# An antibody Fv against a phage late-transcription coactivator

The binder covered a mostly helical face of a phage late-transcription coactivator, where aromatic and aliphatic side chains lay among charged and polar ones.

Target sequence: MEGKMFKNTNEFSLFIESLVVEKRISHMDAVLLYCEQNFIDPEDISGMINKNLKQKIERDMIELNYLPKKGTLDI

Starting Fv: VH: EVQLQQSGPELEKPGASVKISCMASGYTFTLYNMNWVKQSNGKSLEWIGNIFPFVEDTRYNQKFKDKATLTVDKSSSTAYMQLKSLTSEDSAVYYCAREGFGFGSPQALDYWGQGTSVTVSS VL: DIVMTQSPATLSVTPGDRVSLSCRASQSIGNKLHWYQQKSHESPRLLIKYASSSNIPSRFSGSGSGSDFTLSINSVEPEDVGVYYCQNGYSRPITFGSGTKLEIK

Modelled complex:
Amino acid sequence: MEGKMFKNTNEFSLFIESLVVEKRISHMDAVLLYCEQNFIDPEDISGMINKNLKQKIERDMIELNYLPKKGTLDI
Amino acid sequence: EVQLQQSGPELEKPGASVKISCMASGYTFTLYNMNWVKQSNGKSLEWIGNIFPFVEDTRYNQKFKDKATLTVDKSSSTAYMQLKSLTSEDSAVYYCAREGFGFGSPQALDYWGQGTSVTVSS
Amino acid sequence: DIVMTQSPATLSVTPGDRVSLSCRASQSIGNKLHWYQQKSHESPRLLIKYASSSNIPSRFSGSGSGSDFTLSINSVEPEDVGVYYCQNGYSRPITFGSGTKLEIK
């Protein structure tokens, strides 16, 4: 790995947004792709991202049933 | 389609500087490393360095660190290489080449410009 | 720096021949070896990446891993004339072999 390129979490988060558009993947998948290629533990990502990106990733996790769905029983 | 269009041939005197351009189209310029390669005598290929346009981070082959300067203009999707203190040994064809998608280890150079001939007179 | 050694320097063949071009790295590079073709008066073109993966005419194939790699052409055509370069893709600086010139007798 070539070391850190980004000045701050806003710059990194904008990079992730561009990656989402270019590859047509979710915000969560874009961050995971970056982590995989740079050998970063995904659990350590919170210090690398801004609030807006964090909220988008949390929304993605809910949609994939990674967290319990709120107030809905389909049985 | 991906295209890399380089500026035209340069004829310069020893000690001068030259700046050659590589205009990219057909892809998201900021997300792919742009590389520069020197070809001497129509055969030997040497990597000069690359730049990641999103953050403008550069890497140089140590051999070229004091010879070449790599820059970009993100608004025009154009990469530049400046060569300074020209000598006859700098006479060569110079290519820009896009690196494939990836952020860690080097990726293959999947698209190349047409080349820019630089001739340094004696 | 990783030194890439190609052999032979020139290969003269008859159309239809099966040929092999050799590339050796000065240390193990896994499968991170790329091949380029350069025809006369053209820029190089990526031919094979990662030693064997390809989006190229089926007559071209790559093999090898570690430090010894081969580019094979199973039936040479006149349009294959040119110089073939291998490239270290394992680490920077990126380095190239000196090339093998393929020509028709």

All structures and binding effects here were computed and would need confirming by experiment. Numbering runs sequentially along each chain. Binder residues are marked VH or VL, and unmarked residues are the target's. Each step applied its swaps to the template, the best design up to that point.

## CDR-H2 and the target's N-terminal side

Step 1 was VH V55P, replacing a valine that rested against M5, F6 and E11. With it, the predicted interaction was weaker than the template's. No reliable pose emerged, but proline may have distorted the loop by restricting its backbone.

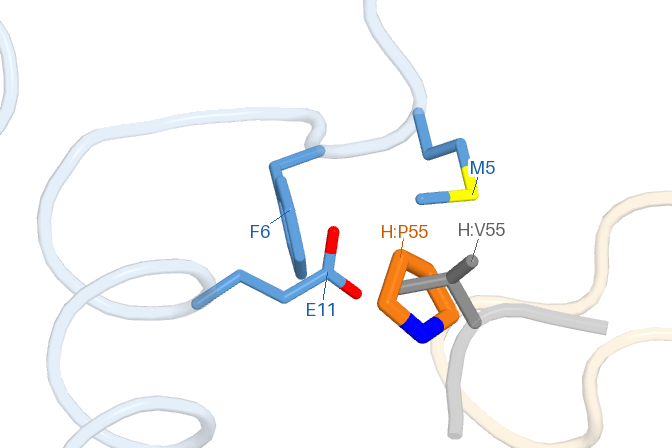
VH V55P overlaid on the template's pose near M5, F6 and E11, with the old side chain gray, the new one orange and target residues blue. Each close-up shows one of several predicted models, with close polar atoms joined by dashes; the text goes by what most predictions agree on, which may be fewer bonds.

Step 2, VH F54N, replaced a ring lying on L14 and F15. The swap weakened predicted binding, and the binder could not be placed with confidence. A small polar amide was probably a poor cover for these hydrophobic residues.

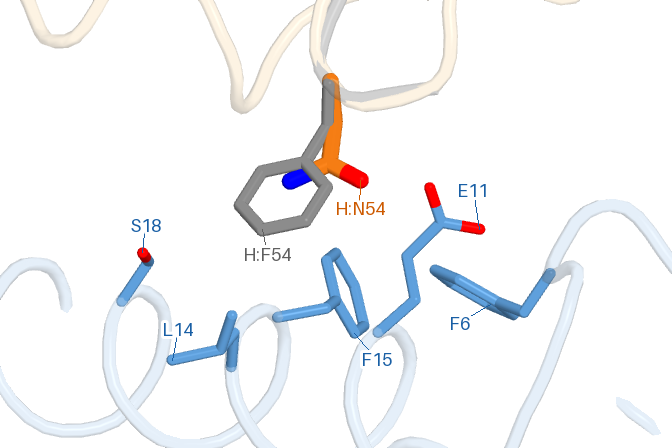
VH F54N overlaid on the template's pose near F6, L14 and F15.

## CDR-H3 and the region around Q37

Step 3 was VH P106R, at a proline with no lasting target contact. This form was predicted to grip far more tightly and became the template. The arginine hydrogen-bonded to the E36 backbone and lay along E36, Q37 and F39. The pose shifted: VH Y32 gained a hydrogen bond to K23, VH F52 and VH F54 reached F6, and VH F103 left F15, L19 and Q37. Arginine's reach and charge plausibly suited this acidic edge, though removing proline may also have freed the loop.

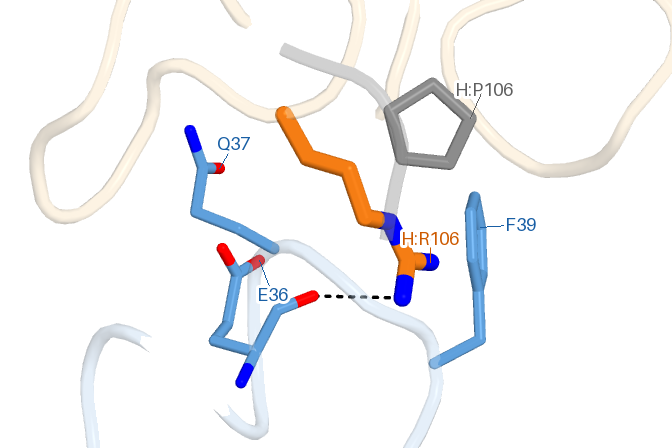
VH P106R near E36, Q37 and F39, with the old binder overlaid on the new pose.

Step 4 combined VH F101I, VH R106Y and VL Y50F. VH F101 had touched F15, L19, L33, Y34 and Q37, with a backbone hydrogen bond to K23. VH R106 had lain along E36, Q37 and F39, and VL Y50 had hydrogen-bonded to E36. Predicted binding was essentially unaffected, so the template stayed. In a shifted pose, the isoleucine lost F15 and K23 but bonded through its backbone to Q37 and N38. Both new rings met F39, the tyrosine also touching M1. New contacts may have offset the lost bonds to E36.

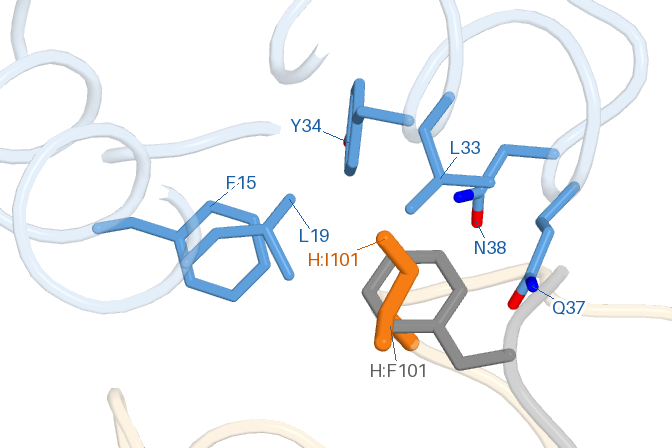
VH F101I near F15, L19, L33 and Y34, with the old binder overlaid on the new pose.

## The hydrophobic patch and its flanks

Step 5 brought VH F54R, VH F103Y and VL Y50N. The old residues had met, respectively, F6, L14 and F15; L32 and L33; and E36. The computed hold was far looser, with no dependable pose. Putting a charge into the hydrophobic patch was a plausible cause, but its effect was not isolated.

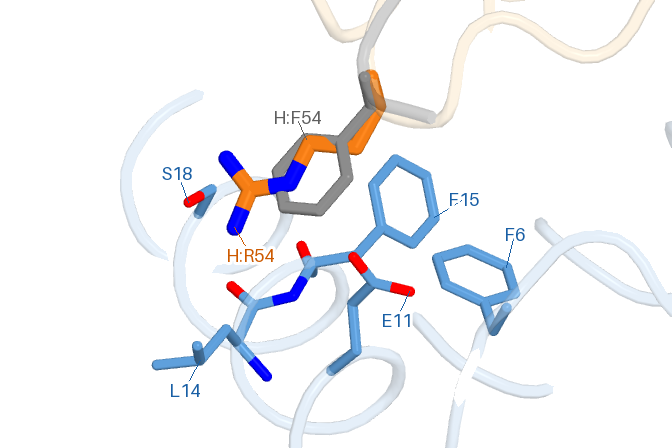
VH F54R overlaid on the template's pose near F6, L14 and F15.

Step 6 joined VH F52L, VH F103Q and VL R92L. VH F52 had covered M5, F6 and F15, and VH F103 had covered L32 and L33. VL R92 had touched F39 and formed a salt bridge with E2. The modelled interaction was weaker than the template's. VH L52 met K4 and F15, VH Q103 only grazed L33, and VL L92 kept F39 without the salt bridge. VH Y32 also lost its bond to K23. Thinner hydrophobic cover and lost polar links could both have contributed.

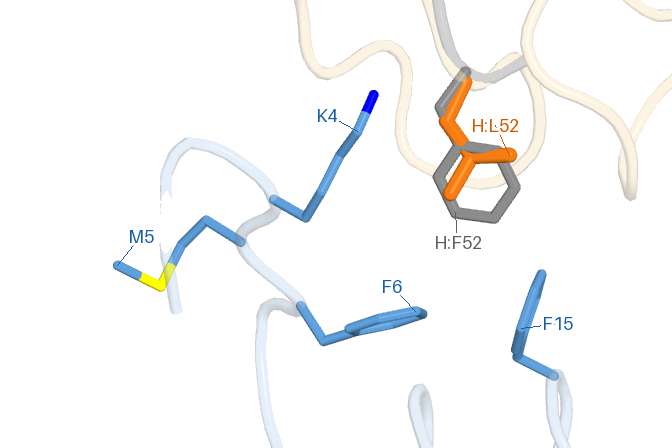
VH F52L near K4, M5, F6 and F15.

Step 7 comprised VH L31T, VH V55I and VH D57L. The leucine had lain on F15, S18 and E22, the valine on M5, F6 and E11, and the aspartate on M5. Together the swaps greatly weakened predicted binding. VH T31 touched F15 and L19 and hydrogen-bonded to E22, VH I55 kept M5 and F6, and VH L57 moved to G3. Nearby, VH F52 lost F6, VH F54 lost L14 and VH F101 lost F15, suggesting that the aromatic cluster had loosened.

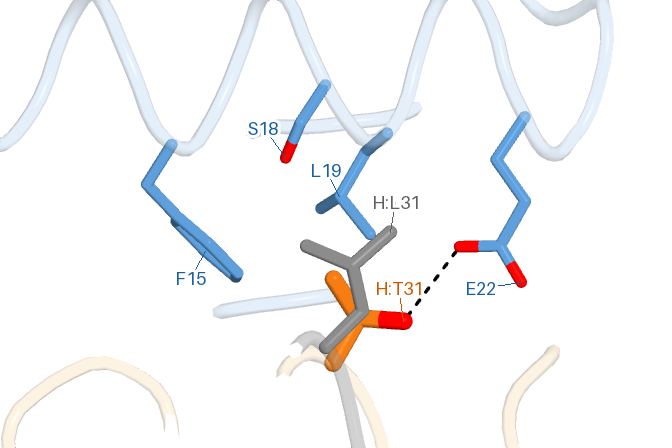
VH L31T near F15, S18, L19 and E22.

## The CDR-H3 loop and the neighbouring CDR-H2 ring

Step 8 made VH G100A, VH F101L and VH R106P. The glycine's backbone had bonded to Q37, the phenylalanine had spanned the patch from F15 to Y34, and the arginine had met E36, Q37 and F39. This form was predicted to grip far less tightly and yielded no trustworthy pose. Restoring the proline probably undid the gain of step 3, though the other swaps may have shared the cost.

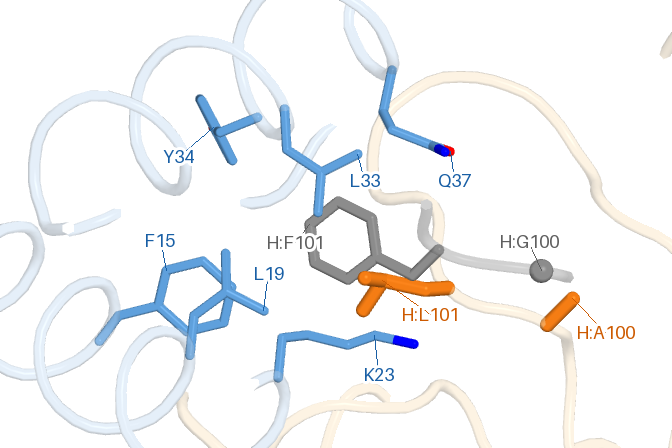
VH F101L and VH G100A near F15, L19, L33 and Q37.

Step 9 introduced VH G100L, VH G102E and VH F103P. VH G100 had bonded to Q37, VH G102 had brushed L33, E36 and Q37, and VH F103 had rested on L32 and L33. Predicted binding improved, and all three swaps entered the template. The leucine merely grazed Q37, the glutamate's backbone bonded to it, and the proline sat on L33. VH G104 gained a backbone bond to E36, while VH R106 kept only F39. Replacing glycines and adding proline may have stiffened the loop in a useful shape.

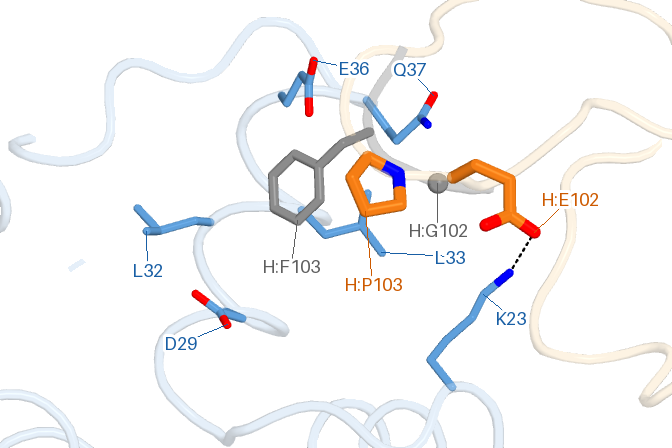
VH G102E and VH F103P near K23, L33, E36 and Q37.

Step 10, VH F54Y, added a hydroxyl to the ring on F6, L14 and F15. The computed hold was about as tight as before, and the template stayed. Tyrosine kept F6 and F15 and lost L14, but hydrogen-bonded to the F15 backbone. Set beside the asparagine result, this suggested that a polar group was acceptable as long as the ring remained.

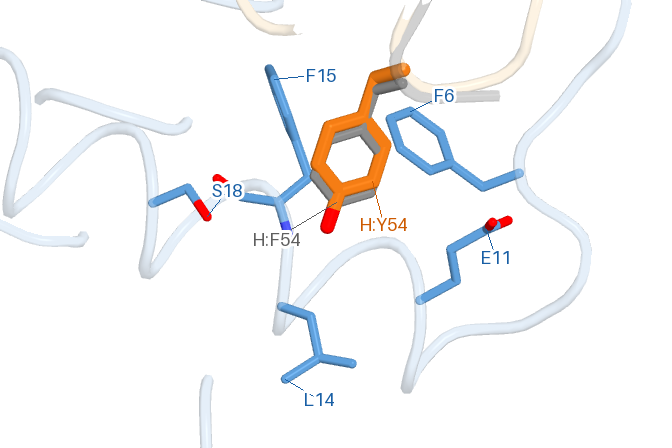
VH F54Y near F6, L14 and F15.

Step 11, VH E102G, reverted the residue whose backbone bonded to Q37. The predicted interaction was weaker than the template's. Glycine kept that bond and VH S105 gained one to Q37, but VH G104 lost its bond to E36. With no steady side-chain contact of its own, the glutamate had probably helped by limiting loop flexibility.

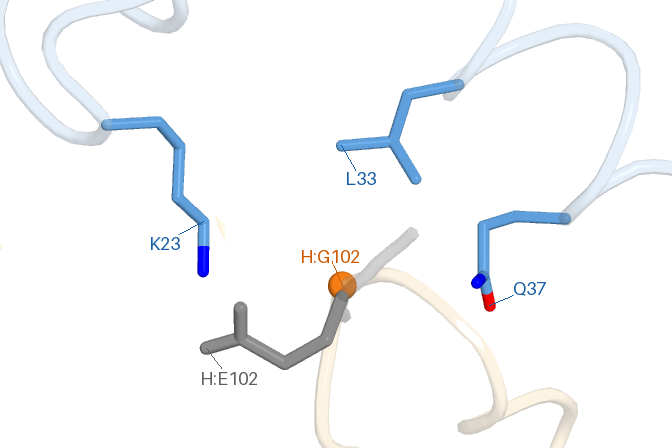
VH E102G near K23, L33 and Q37.

Step 12, VH R106E, reversed the charge of a side chain resting on F39. This weakened predicted binding. The glutamate touched E36, Q37 and F39, but its charge lay close to that of E36. Repulsion was the likely cost, consistent with neutral tyrosine having been tolerated among the swaps of step 4.

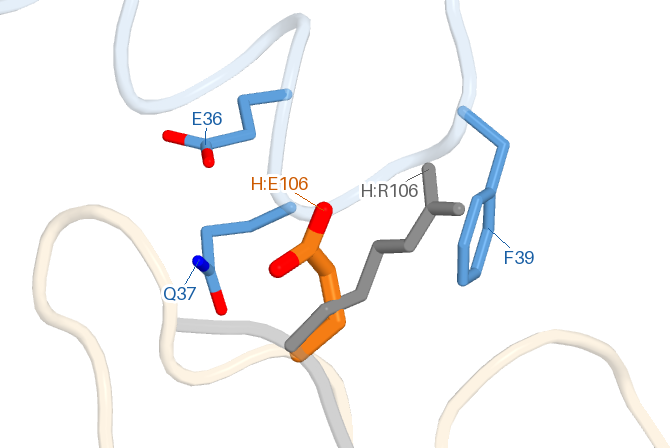
VH R106E near E36, Q37 and F39.

## The rim of the site

Step 13 combined VH T28N, VL Y90I and VL R92L. The threonine had hydrogen-bonded to E22, the tyrosine had skimmed F39, and the arginine had leaned on F39. This form gripped less tightly in the prediction. VH N28 only brushed E22, VL I90 still skimmed F39, and VL L92 had no stable contact. VH Q107 lost F39 too, so both ends of the site seemed to have slackened.

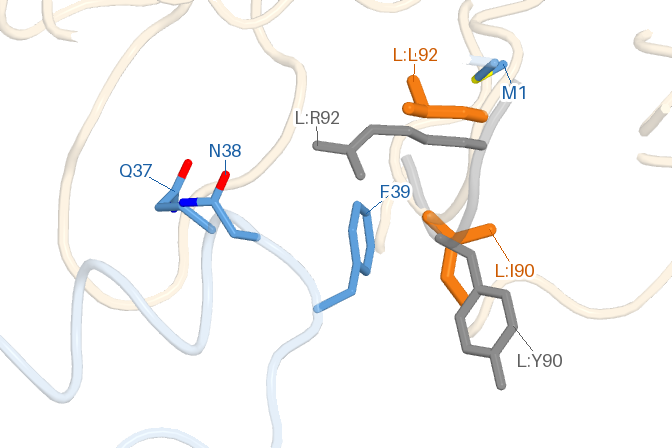
VL R92L and VL Y90I near M1, Q37, N38 and F39.

Step 14 brought VH Y32Q, VH D57T and VH E99K. The tyrosine had hydrogen-bonded to E22 and K23, the aspartate had touched M5, and the glutamate had grazed Q37. Predicted binding suffered badly. VH T57 kept M5 and VH K99 bonded to Q37, but VH Q32 made no lasting contact and VH F101 lost Y34. Losing the tyrosine's bonds was a likely contributor, although it was not tested alone.

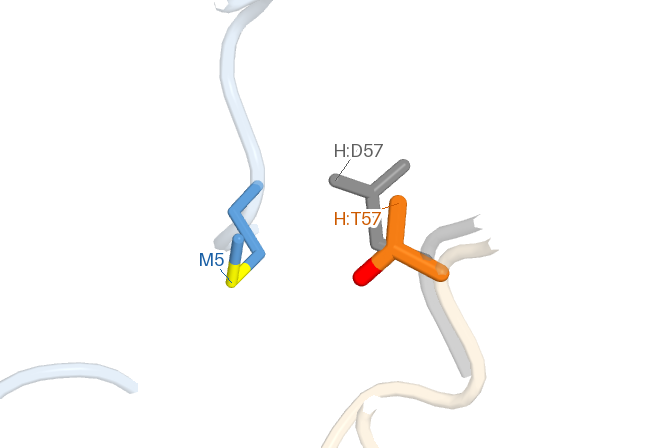
VH D57T beside M5.

Step 15 made VH F54L, VH D57E and VL R92Y. The old residues had touched, respectively, F6, L14 and F15; M5; and F39. The computed hold was far looser. VH E57 met G3 and M5, and VL Y92 kept F39, but VH L54 reached only F15. Losing the ring again offered a plausible explanation, though the other swaps could not be excluded.

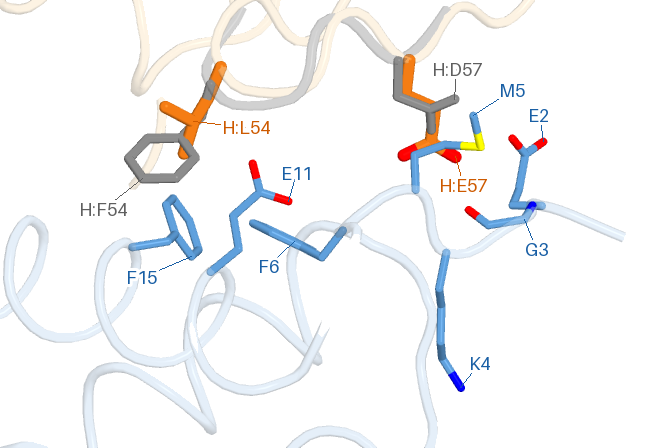
VH F54L and VH D57E near G3, M5, F6 and F15.

## What this target wants

The best design was that of step 9, carrying VH G100L, VH G102E, VH F103P and VH P106R. It was predicted to bind far better than the start, with moderate confidence in the modelled interface.

Final Fv: VH: EVQLQQSGPELEKPGASVKISCMASGYTFTLYNMNWVKQSNGKSLEWIGNIFPFVEDTRYNQKFKDKATLTVDKSSSTAYMQLKSLTSEDSAVYYCARELFEPGSRQALDYWGQGTSVTVSS VL: DIVMTQSPATLSVTPGDRVSLSCRASQSIGNKLHWYQQKSHESPRLLIKYASSSNIPSRFSGSGSGSDFTLSINSVEPEDVGVYYCQNGYSRPITFGSGTKLEIK

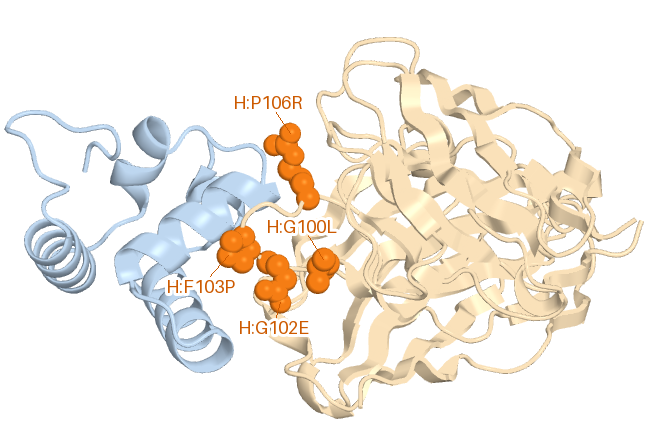
The final complex, with the target pale blue, the binder pale orange and side chains changed from the start as orange spheres.

The predictions favored hydrophobic cover over F6, L14, F15, L19, L33 and Y34, supplied by VH F52, VH F54 and VH F101, with VH L31 and VH V55 alongside. VH position 54 accepted phenylalanine or tyrosine, while isoleucine at VH 101 was tolerated only as tested with other swaps.

Around that patch, they favored a CDR-H3 with VH L100, VH E102 and VH P103 whose backbone bonded to E36 and Q37, plus arginine at VH 106 beside F39. Hydrogen bonds from VH T28 and VH Y32 to E22 and K23 looked worth keeping, as did VL R92 on F39, though that evidence came from combined swaps.

The predictions argued against losing the ring at VH 54, proline at VH 55 or VH 106, glycine at VH 102, and an acidic side chain at VH 106 next to E36.